# A minibinder for a probable Fe(2+)-trafficking protein

A phenylalanine in a loop, followed closely by two prolines and a tyrosine, marks this site on the probable Fe(2+)-trafficking protein of Stenotrophomonas maltophilia. Helices and a second loop complete the surface.

Target sequence: MSRTVFCQYEQRDAEGLDFVPYPGELGQRIFNNIGKQAWAAWLAHQTMLINENRLSPRTPEHRAFLEGELVKFLFEKDAEKPAGFTPEA

The starting binder, a helical protein of 74 residues: NKLSPRERLNLISMFFIDPEAFEILEEFKNKKISEKEALKRFREFLKRDGMSEKDIRIWIRMLRALLEEIKASQ

The predicted pose of the binder on its target:
């Protein structure tokens, strides 16, 4: 049977993930607070970020950037951009 | 047995966040370690991370599929 979580991204009850999808404490936070569809939306957004910014897992700054964007995307309402720039990419 | 697009993206996410996981993958791609050795190291990493045995089995299945895919492309 699928599990239900109150998804912080969707702000409603949603089907939860079947397994912890990310390492560390953040992975537990996602598992407990993010629905399956919201996680899928993040993975699509992650693809865009990697391509648009030419991110590499070899680069520590790129790792930090992507993790920060994950937290902003899933858990921070209206935090998708700093003031003064256009976030269309 | 094949990776779904969603599973592939999920693996990419892990490799970005954890440099140890990424290093294991790179050593395998460079043929410095076998698939068996890579999976053993991935399992050890996931255990140290505190994942349940159930979740470890799910992760190892996805990781094995990825490694087989890479091996077939070499």
């Amino acid at each position: 049977m699928s599990r239900t979580v109150f998804c912080q991204y969707e702000q409603r009850d949603a089907e939860g993930l079947d397994f912890v999808p990310y390492p560390g404490e953040l992975g537990q936070r996602i598992f407990n607070n993010i629905g399956k569809q919201a996680w899928a939306a993040w993975l699509a957004h992650q693809t865009m970020l990697i391509n648009e910014n030419r991110l590499s897992p070899r680069t520590p700054e790129h790792r930090a950037f992507l993790e920060g964007e994950l937290v902003k995307f899933l858990f921070e309402k209206d935090a998708e951009k700093p003031a003064g720039f256009t976030p269309e990419a | 047995n094949k990776l779904s697009p969603r599973e592939r993206l999920n693996l990419i996410s892990m490799f970005f966040i954890d440099p140890e996981a990424f290093e294991i993958l790179e050593e395998f791609k460079n043929k410095k370690i076998s698939e068996k050795e890579a999976l053993k190291r991935f399992r050890e990493f996931l255990k140290r991370d505190g994942m349940s045995e159930k979740d470890i089995r799910i992760w190892i299945r996805m990781l094995r599929a990825l490694l087989e895919e890479i091996k077939a492309s070499q």

Binder helix 1 lies across target W39, L43, Q46 and L66, while helix 4 covers the loop bearing target F19. Every structure here, and every gain, loss or lack of change, is a computational estimate rather than a measurement. Each step is compared with the incumbent, the best design up to that point.

## Step 1: D18S

D18S scores far above the starting design and becomes the incumbent. Neither aspartate nor serine makes a lasting target contact from this binder loop, so the contacts do not explain the gain.

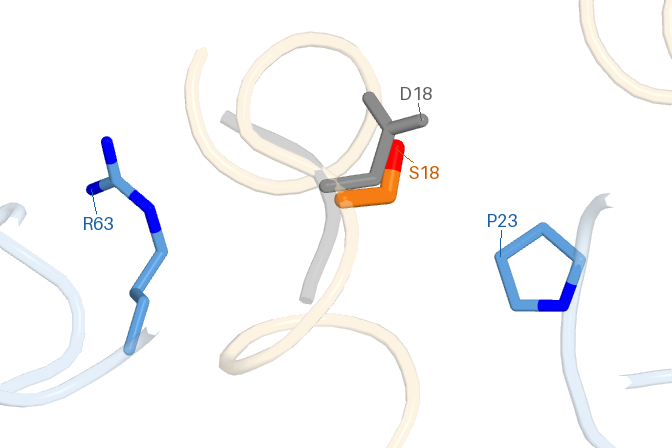
Binder D18S is shown with target P23 and R63, with the old side chain gray, the new one orange and target residues blue. In every panel, a dashed line is a polar contact in that particular model; some don't hold up in repeat predictions, and the text doesn't count them.

## Step 2: D55F

D55F is predicted to be harmless, but is not kept. On helix 4, the aspartate rests against target F19 and V20 and hydrogen-bonds to the V20 backbone. Phenylalanine gives up that bond and extends the packing to target F31, perhaps an even trade.

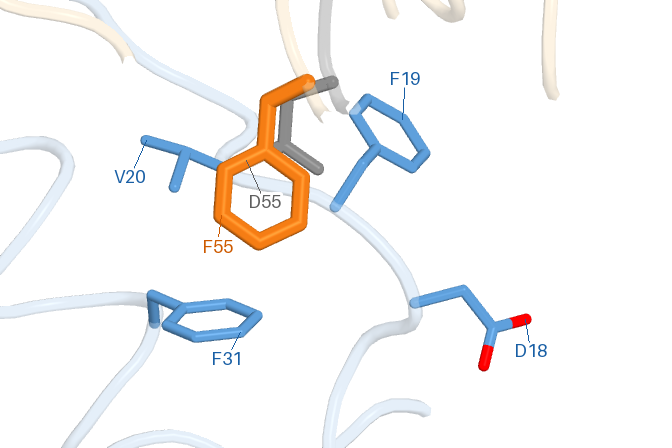
Binder D55F is shown with target D18, F19, V20 and F31.

## Step 3: I17V

I17V comes out slightly ahead in the prediction and is carried forward. Shorter by one carbon, this helix 1 side chain still meets target Y22 and P23 but no longer reaches E67. That contact appears dispensable, though the source of the gain is unclear.

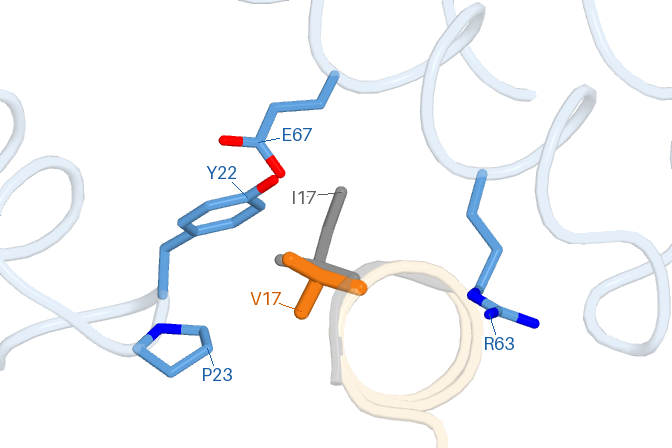
Binder I17V is shown with target Y22, P23, R63 and E67.

## Step 4: F16N

F16N scores level with the incumbent, which stays. The phenylalanine, on helix 1, spans target I50, L55, S56, P57 and L66, whereas asparagine touches only L66. Binder R6 meanwhile gains a hydrogen bond to the target A40 backbone. The ring's broad footprint seems to bring little net benefit.

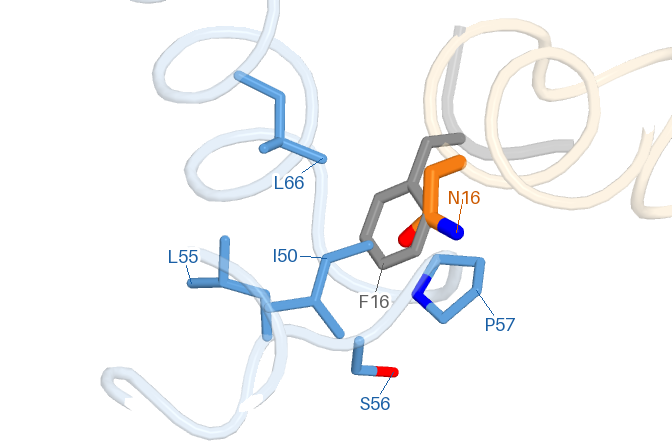
Binder F16N is shown with target I50, L55, S56, P57 and L66.

## Step 5: R6Y, F16T, V17M and D55Y

Together, R6Y, F16T, V17M and D55Y are predicted to be harmful, and all are dropped. Binder Y6 leaves target A40 for F19, W39 and L43, and binder T16 retains only target I50. Binder M17 exchanges target P23 for L66 and E67, while binder Y55 adds target F31.

Hydrogen bonds to the target backbone at D18, V20 and G24 disappear. Their loss may outweigh the new packing, but no single mutation can be blamed.

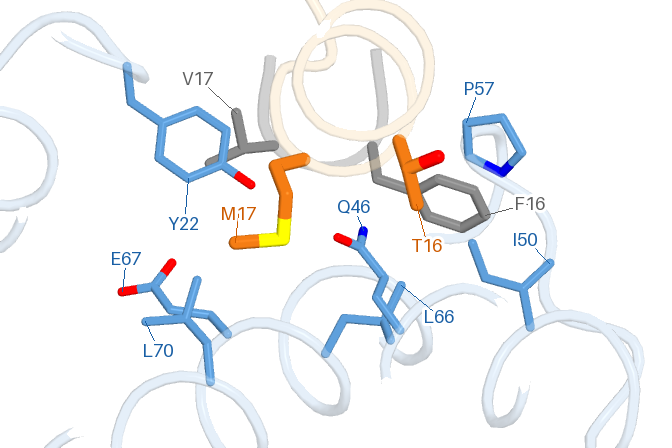
Binder F16T and V17M are shown with target residues including Y22, I50, P57, L66 and E67.

## Step 6: F16N, V17L, D49G and D55S

With F16N, V17L, D49G and D55S, the design is predicted to bind slightly more tightly, and all four are kept. Binder N16 touches target P57 and L66, and binder L17 lies against target Y22, L66 and E67. On helix 3, G49 gives up packing against target P23 but bonds to G24, backbone to backbone. Binder S55 preserves the aspartate's packing and its bond to target V20, and binder S13 gains a bond to target Y22.

Small residues can evidently satisfy this loop's backbone, although the credit belongs to the set as a whole.

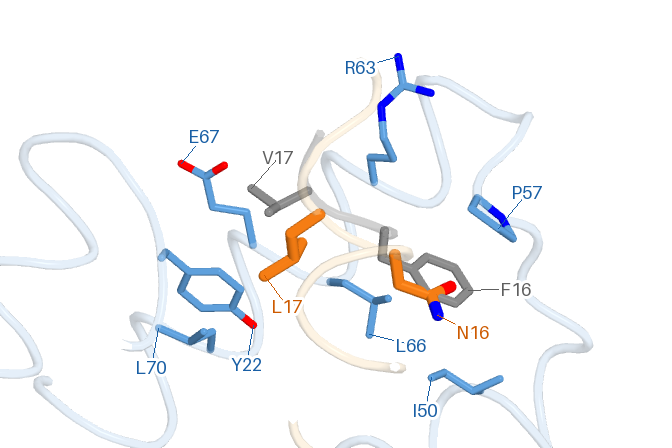
Binder F16N and V17L are shown with target residues including Y22, I50, P57, L66 and E67.

## Step 7: R6M

R6M leaves the prediction about where it was and is set aside. The arginine, early in helix 1, now only grazes target K36. Methionine settles against target A40, a small nonpolar contact that apparently adds little.

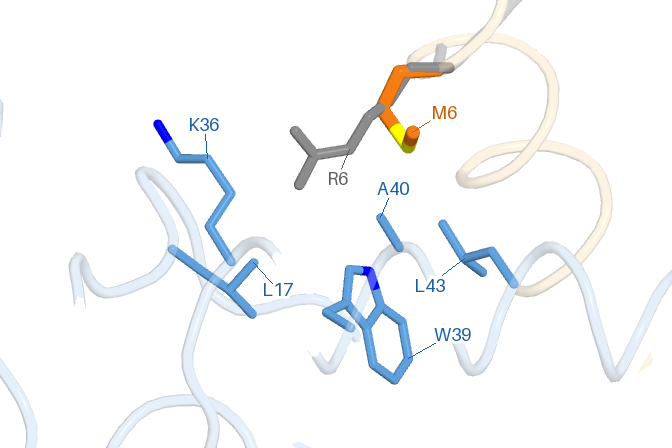
Binder R6M is shown with target L17, K36, W39, A40 and L43.

## Step 8: F15M

F15M ties with the incumbent, so the phenylalanine remains. Both side chains merely brush target P57 from helix 1, which suggests a position at the margin of the interface.

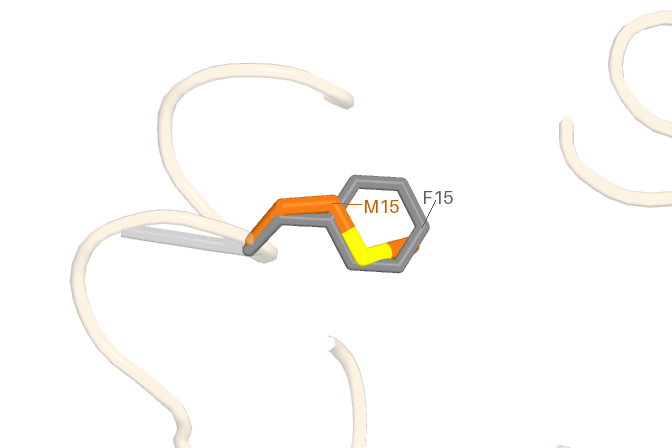
Binder F15M is shown with no target residue near enough to draw.

## Step 9: L17F

L17F is predicted to bind about as tightly as the incumbent and is not adopted. The ring keeps leucine's contacts and adds target W42 and L70, and its backbone bonds to target R63. Binder M14 and P19 lose their packing against target Y22 and R63, respectively, which may offset the longer reach.

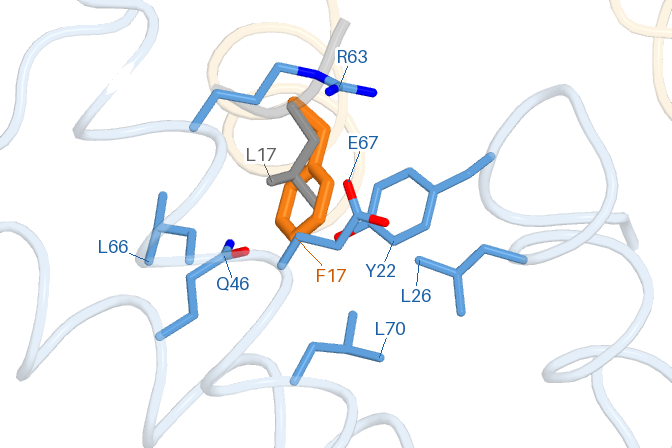
Binder L17F is shown with target residues including Y22, R63, L66, E67 and L70.

## Step 10: N16W

N16W comes out neither ahead nor behind, and asparagine stays. Tryptophan spreads beyond target P57 and L66 to I50, L55, S56, H62 and R63, with a backbone bond to R63. Binder S13 and M14 lose contact with target Y22. As in step 4, covering this patch with a ring brings no predicted advantage.

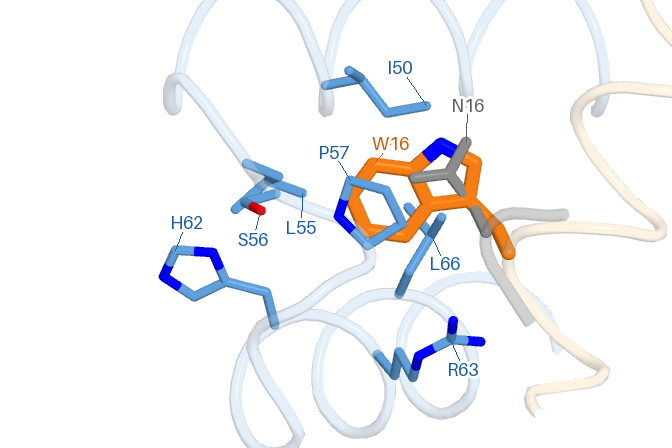
Binder N16W is shown with target I50, L55, S56, P57, H62, R63 and L66.

## Step 11: R6E

Reversing a charge with R6E is predicted to be harmless, and the incumbent stands. Glutamate, like arginine, scarcely reaches target K36. Opposite charges could attract here, but the pair is probably too loosely associated to matter.

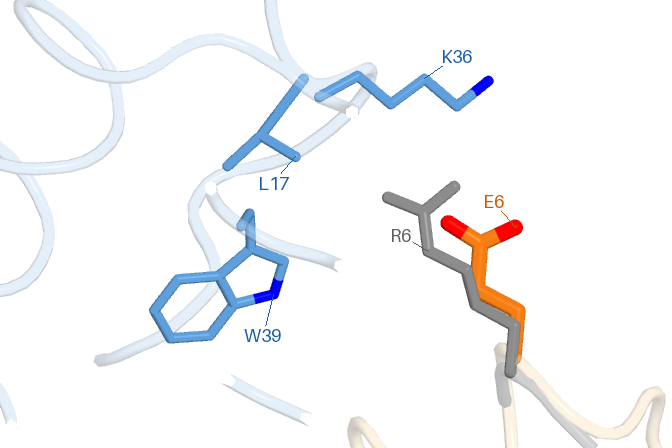
Binder R6E is shown with target L17, K36 and W39.

## Step 12: R6M, N16Y, L17I and P19G

The combination of R6M, N16Y, L17I and P19G scores on a par with the incumbent and is not kept. Binder Y16 covers the patch once held by phenylalanine and bonds to the target L55 backbone, while binder I17 keeps leucine's partners. Binder M6 only skims target A40 and L43, and binder G19 largely lets go of target R63. Small opposing effects could be hidden in the total.

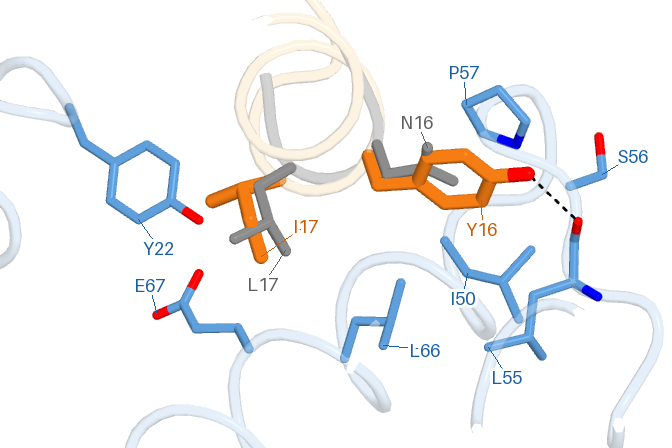
Binder N16Y and L17I are shown with target residues including Y22, I50, L55, P57 and L66.

## Step 13: N10L

N10L is predicted to bind far more weakly and is rejected. The asparagine, midway along helix 1, touches target F19 and hydrogen-bonds to W39. Leucine is similar in size and packs against target F19, W39 and L43, but cannot make that bond. Binder S13 also loses target Y22, and binder S55 loses target F19. The likeliest cost is that the tryptophan's ring NH is covered without a polar partner.

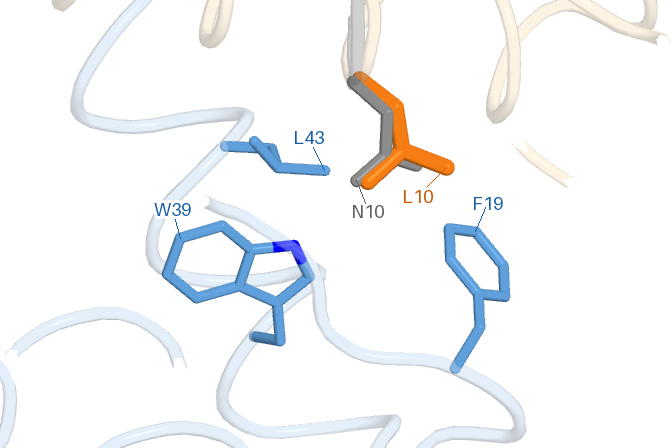
Binder N10L is shown with target F19, W39 and L43.

## Step 14: N10L, S13Q, P19D and S55F

A design carrying N10L, S13Q, P19D and S55F scores far below the incumbent and is discarded. The replaced residues supply hydrogen bonds to target W39, Y22, Q46 and V20, and packing against R63. The variant cannot be placed reliably on the target, so its contacts are unknown. N10L could suffice to explain the fall, given step 13.

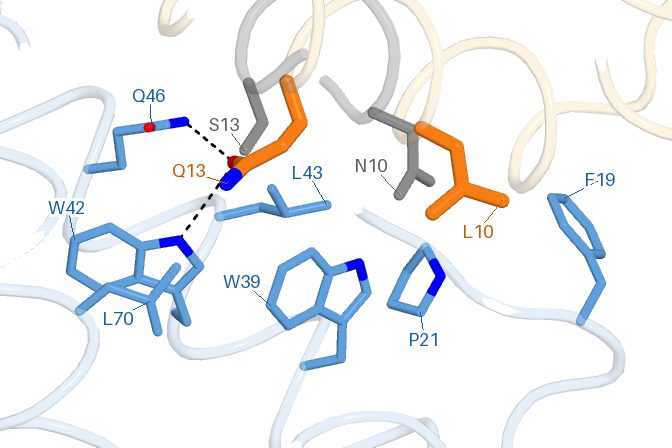
Binder S13Q and N10L are shown with target residues including F19, W39, W42, L43 and Q46.

## Step 15: L17W

L17W comes out behind in the prediction, and leucine stays. Tryptophan keeps target Y22 and picks up P23, but loses L66 and E67. Valine does well with those same contacts, so the loss alone is a poor explanation. Since phenylalanine is tolerated, the double ring may simply be too bulky to fit well.

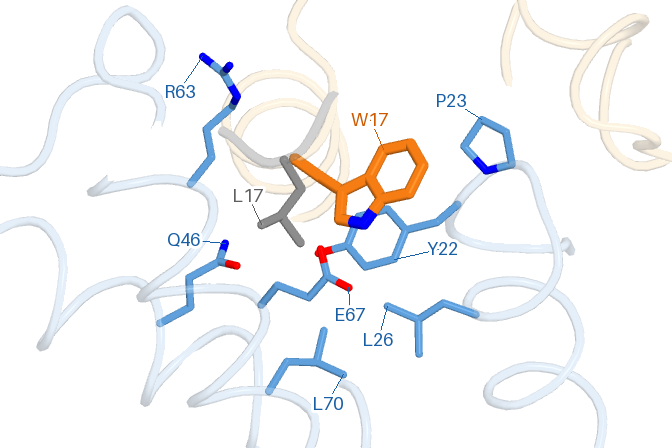
Binder L17W is shown with target residues including Y22, P23, R63, E67 and L70.

## Step 16: P19G

On its own, P19G is predicted to be slightly helpful and joins the incumbent. Proline, at the start of helix 2, rests against target R63, which glycine hardly touches. Target Y22 changes partners, leaving binder S13 to bond with the binder L17 backbone and pack against S18. That switch also accompanies neutral mutations, so it cannot explain the gain by itself. Added flexibility at the turn may help, though no benefit shows in step 12's combination.

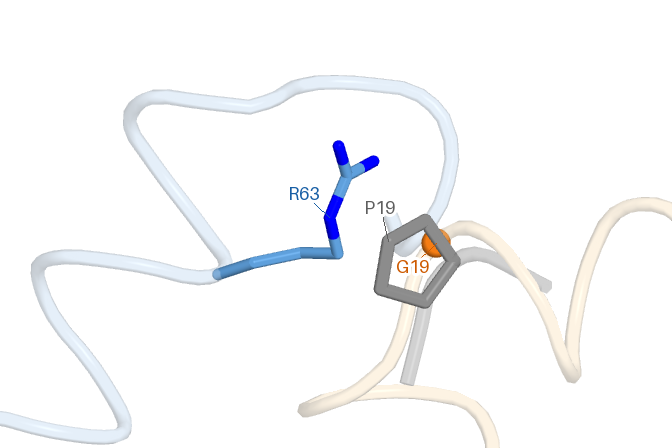
Binder P19G is shown with target R63.

## Step 17: S13H, F22W, K54R and W59I

S13H, F22W, K54R and W59I together score below the incumbent and are not retained. Binder H13 packs against target W39 and L43 but forfeits serine's bond to Q46. On helix 4, I59 keeps target F19 while losing P21 and the bond to the V20 backbone. Binder W22 preserves contact with target P57 and R58, and binder R54 gains a bond to the target D18 backbone. The lost bonds are plausible causes, but neither is tested alone.

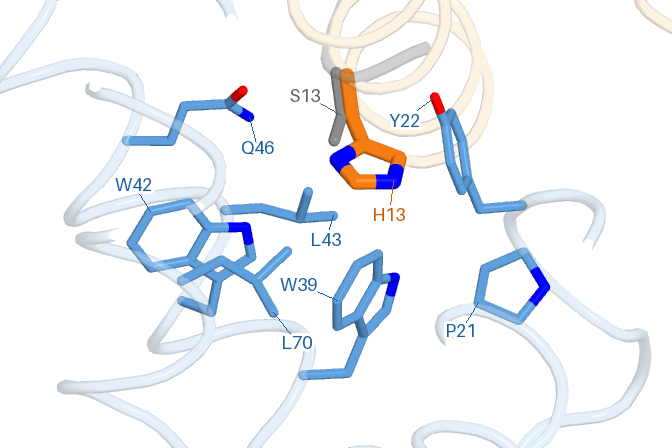
Binder S13H is shown with target residues including Y22, W39, L43 and Q46.

## The resulting design

The best design overall carries F16N, I17L, D18S, P19G, D49G and D55S. It scores far above the start, and its interface is predicted with confidence.

Final sequence: NKLSPRERLNLISMFNLSGEAFEILEEFKNKKISEKEALKRFREFLKRGGMSEKSIRIWIRMLRALLEEIKASQ

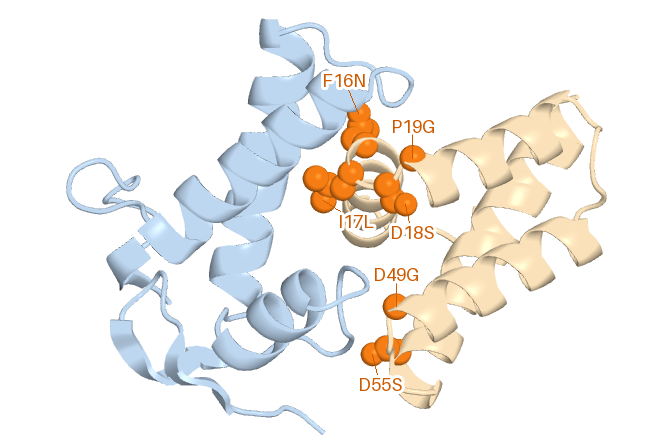
The final complex is shown with the target pale blue, the binder pale orange and side chains that differ from the start as orange spheres.

## What this target wants from a binder

The predictions favor compact hydrogen-bonding residues set within nonpolar packing. The clearest case is binder N10, paired with target W39. Binder S13, paired with target Q46, and binder W59, which covers target F19 and P21 and bonds to V20, also look worth keeping, though the evidence comes from combined mutations. Binder L9, M14, E26, I58 and M62 contribute modelled contacts but are never varied.

Around the end of binder helix 1, the predictions strongly prefer serine to aspartate at position 18 and slightly prefer glycine to proline at 19. Position 17 suits a moderately sized hydrophobic side chain against target Y22. Small residues at binder 49 and 55 suffice to bond to the target loop's backbone.

Binder positions 6, 15 and 16 tolerate substitution, and extra packing at 6 or 16 earns no predicted reward. The choices to avoid are leucine at 10, tryptophan at 17, aspartate at 18, and combinations that surrender several hydrogen bonds for more bulk.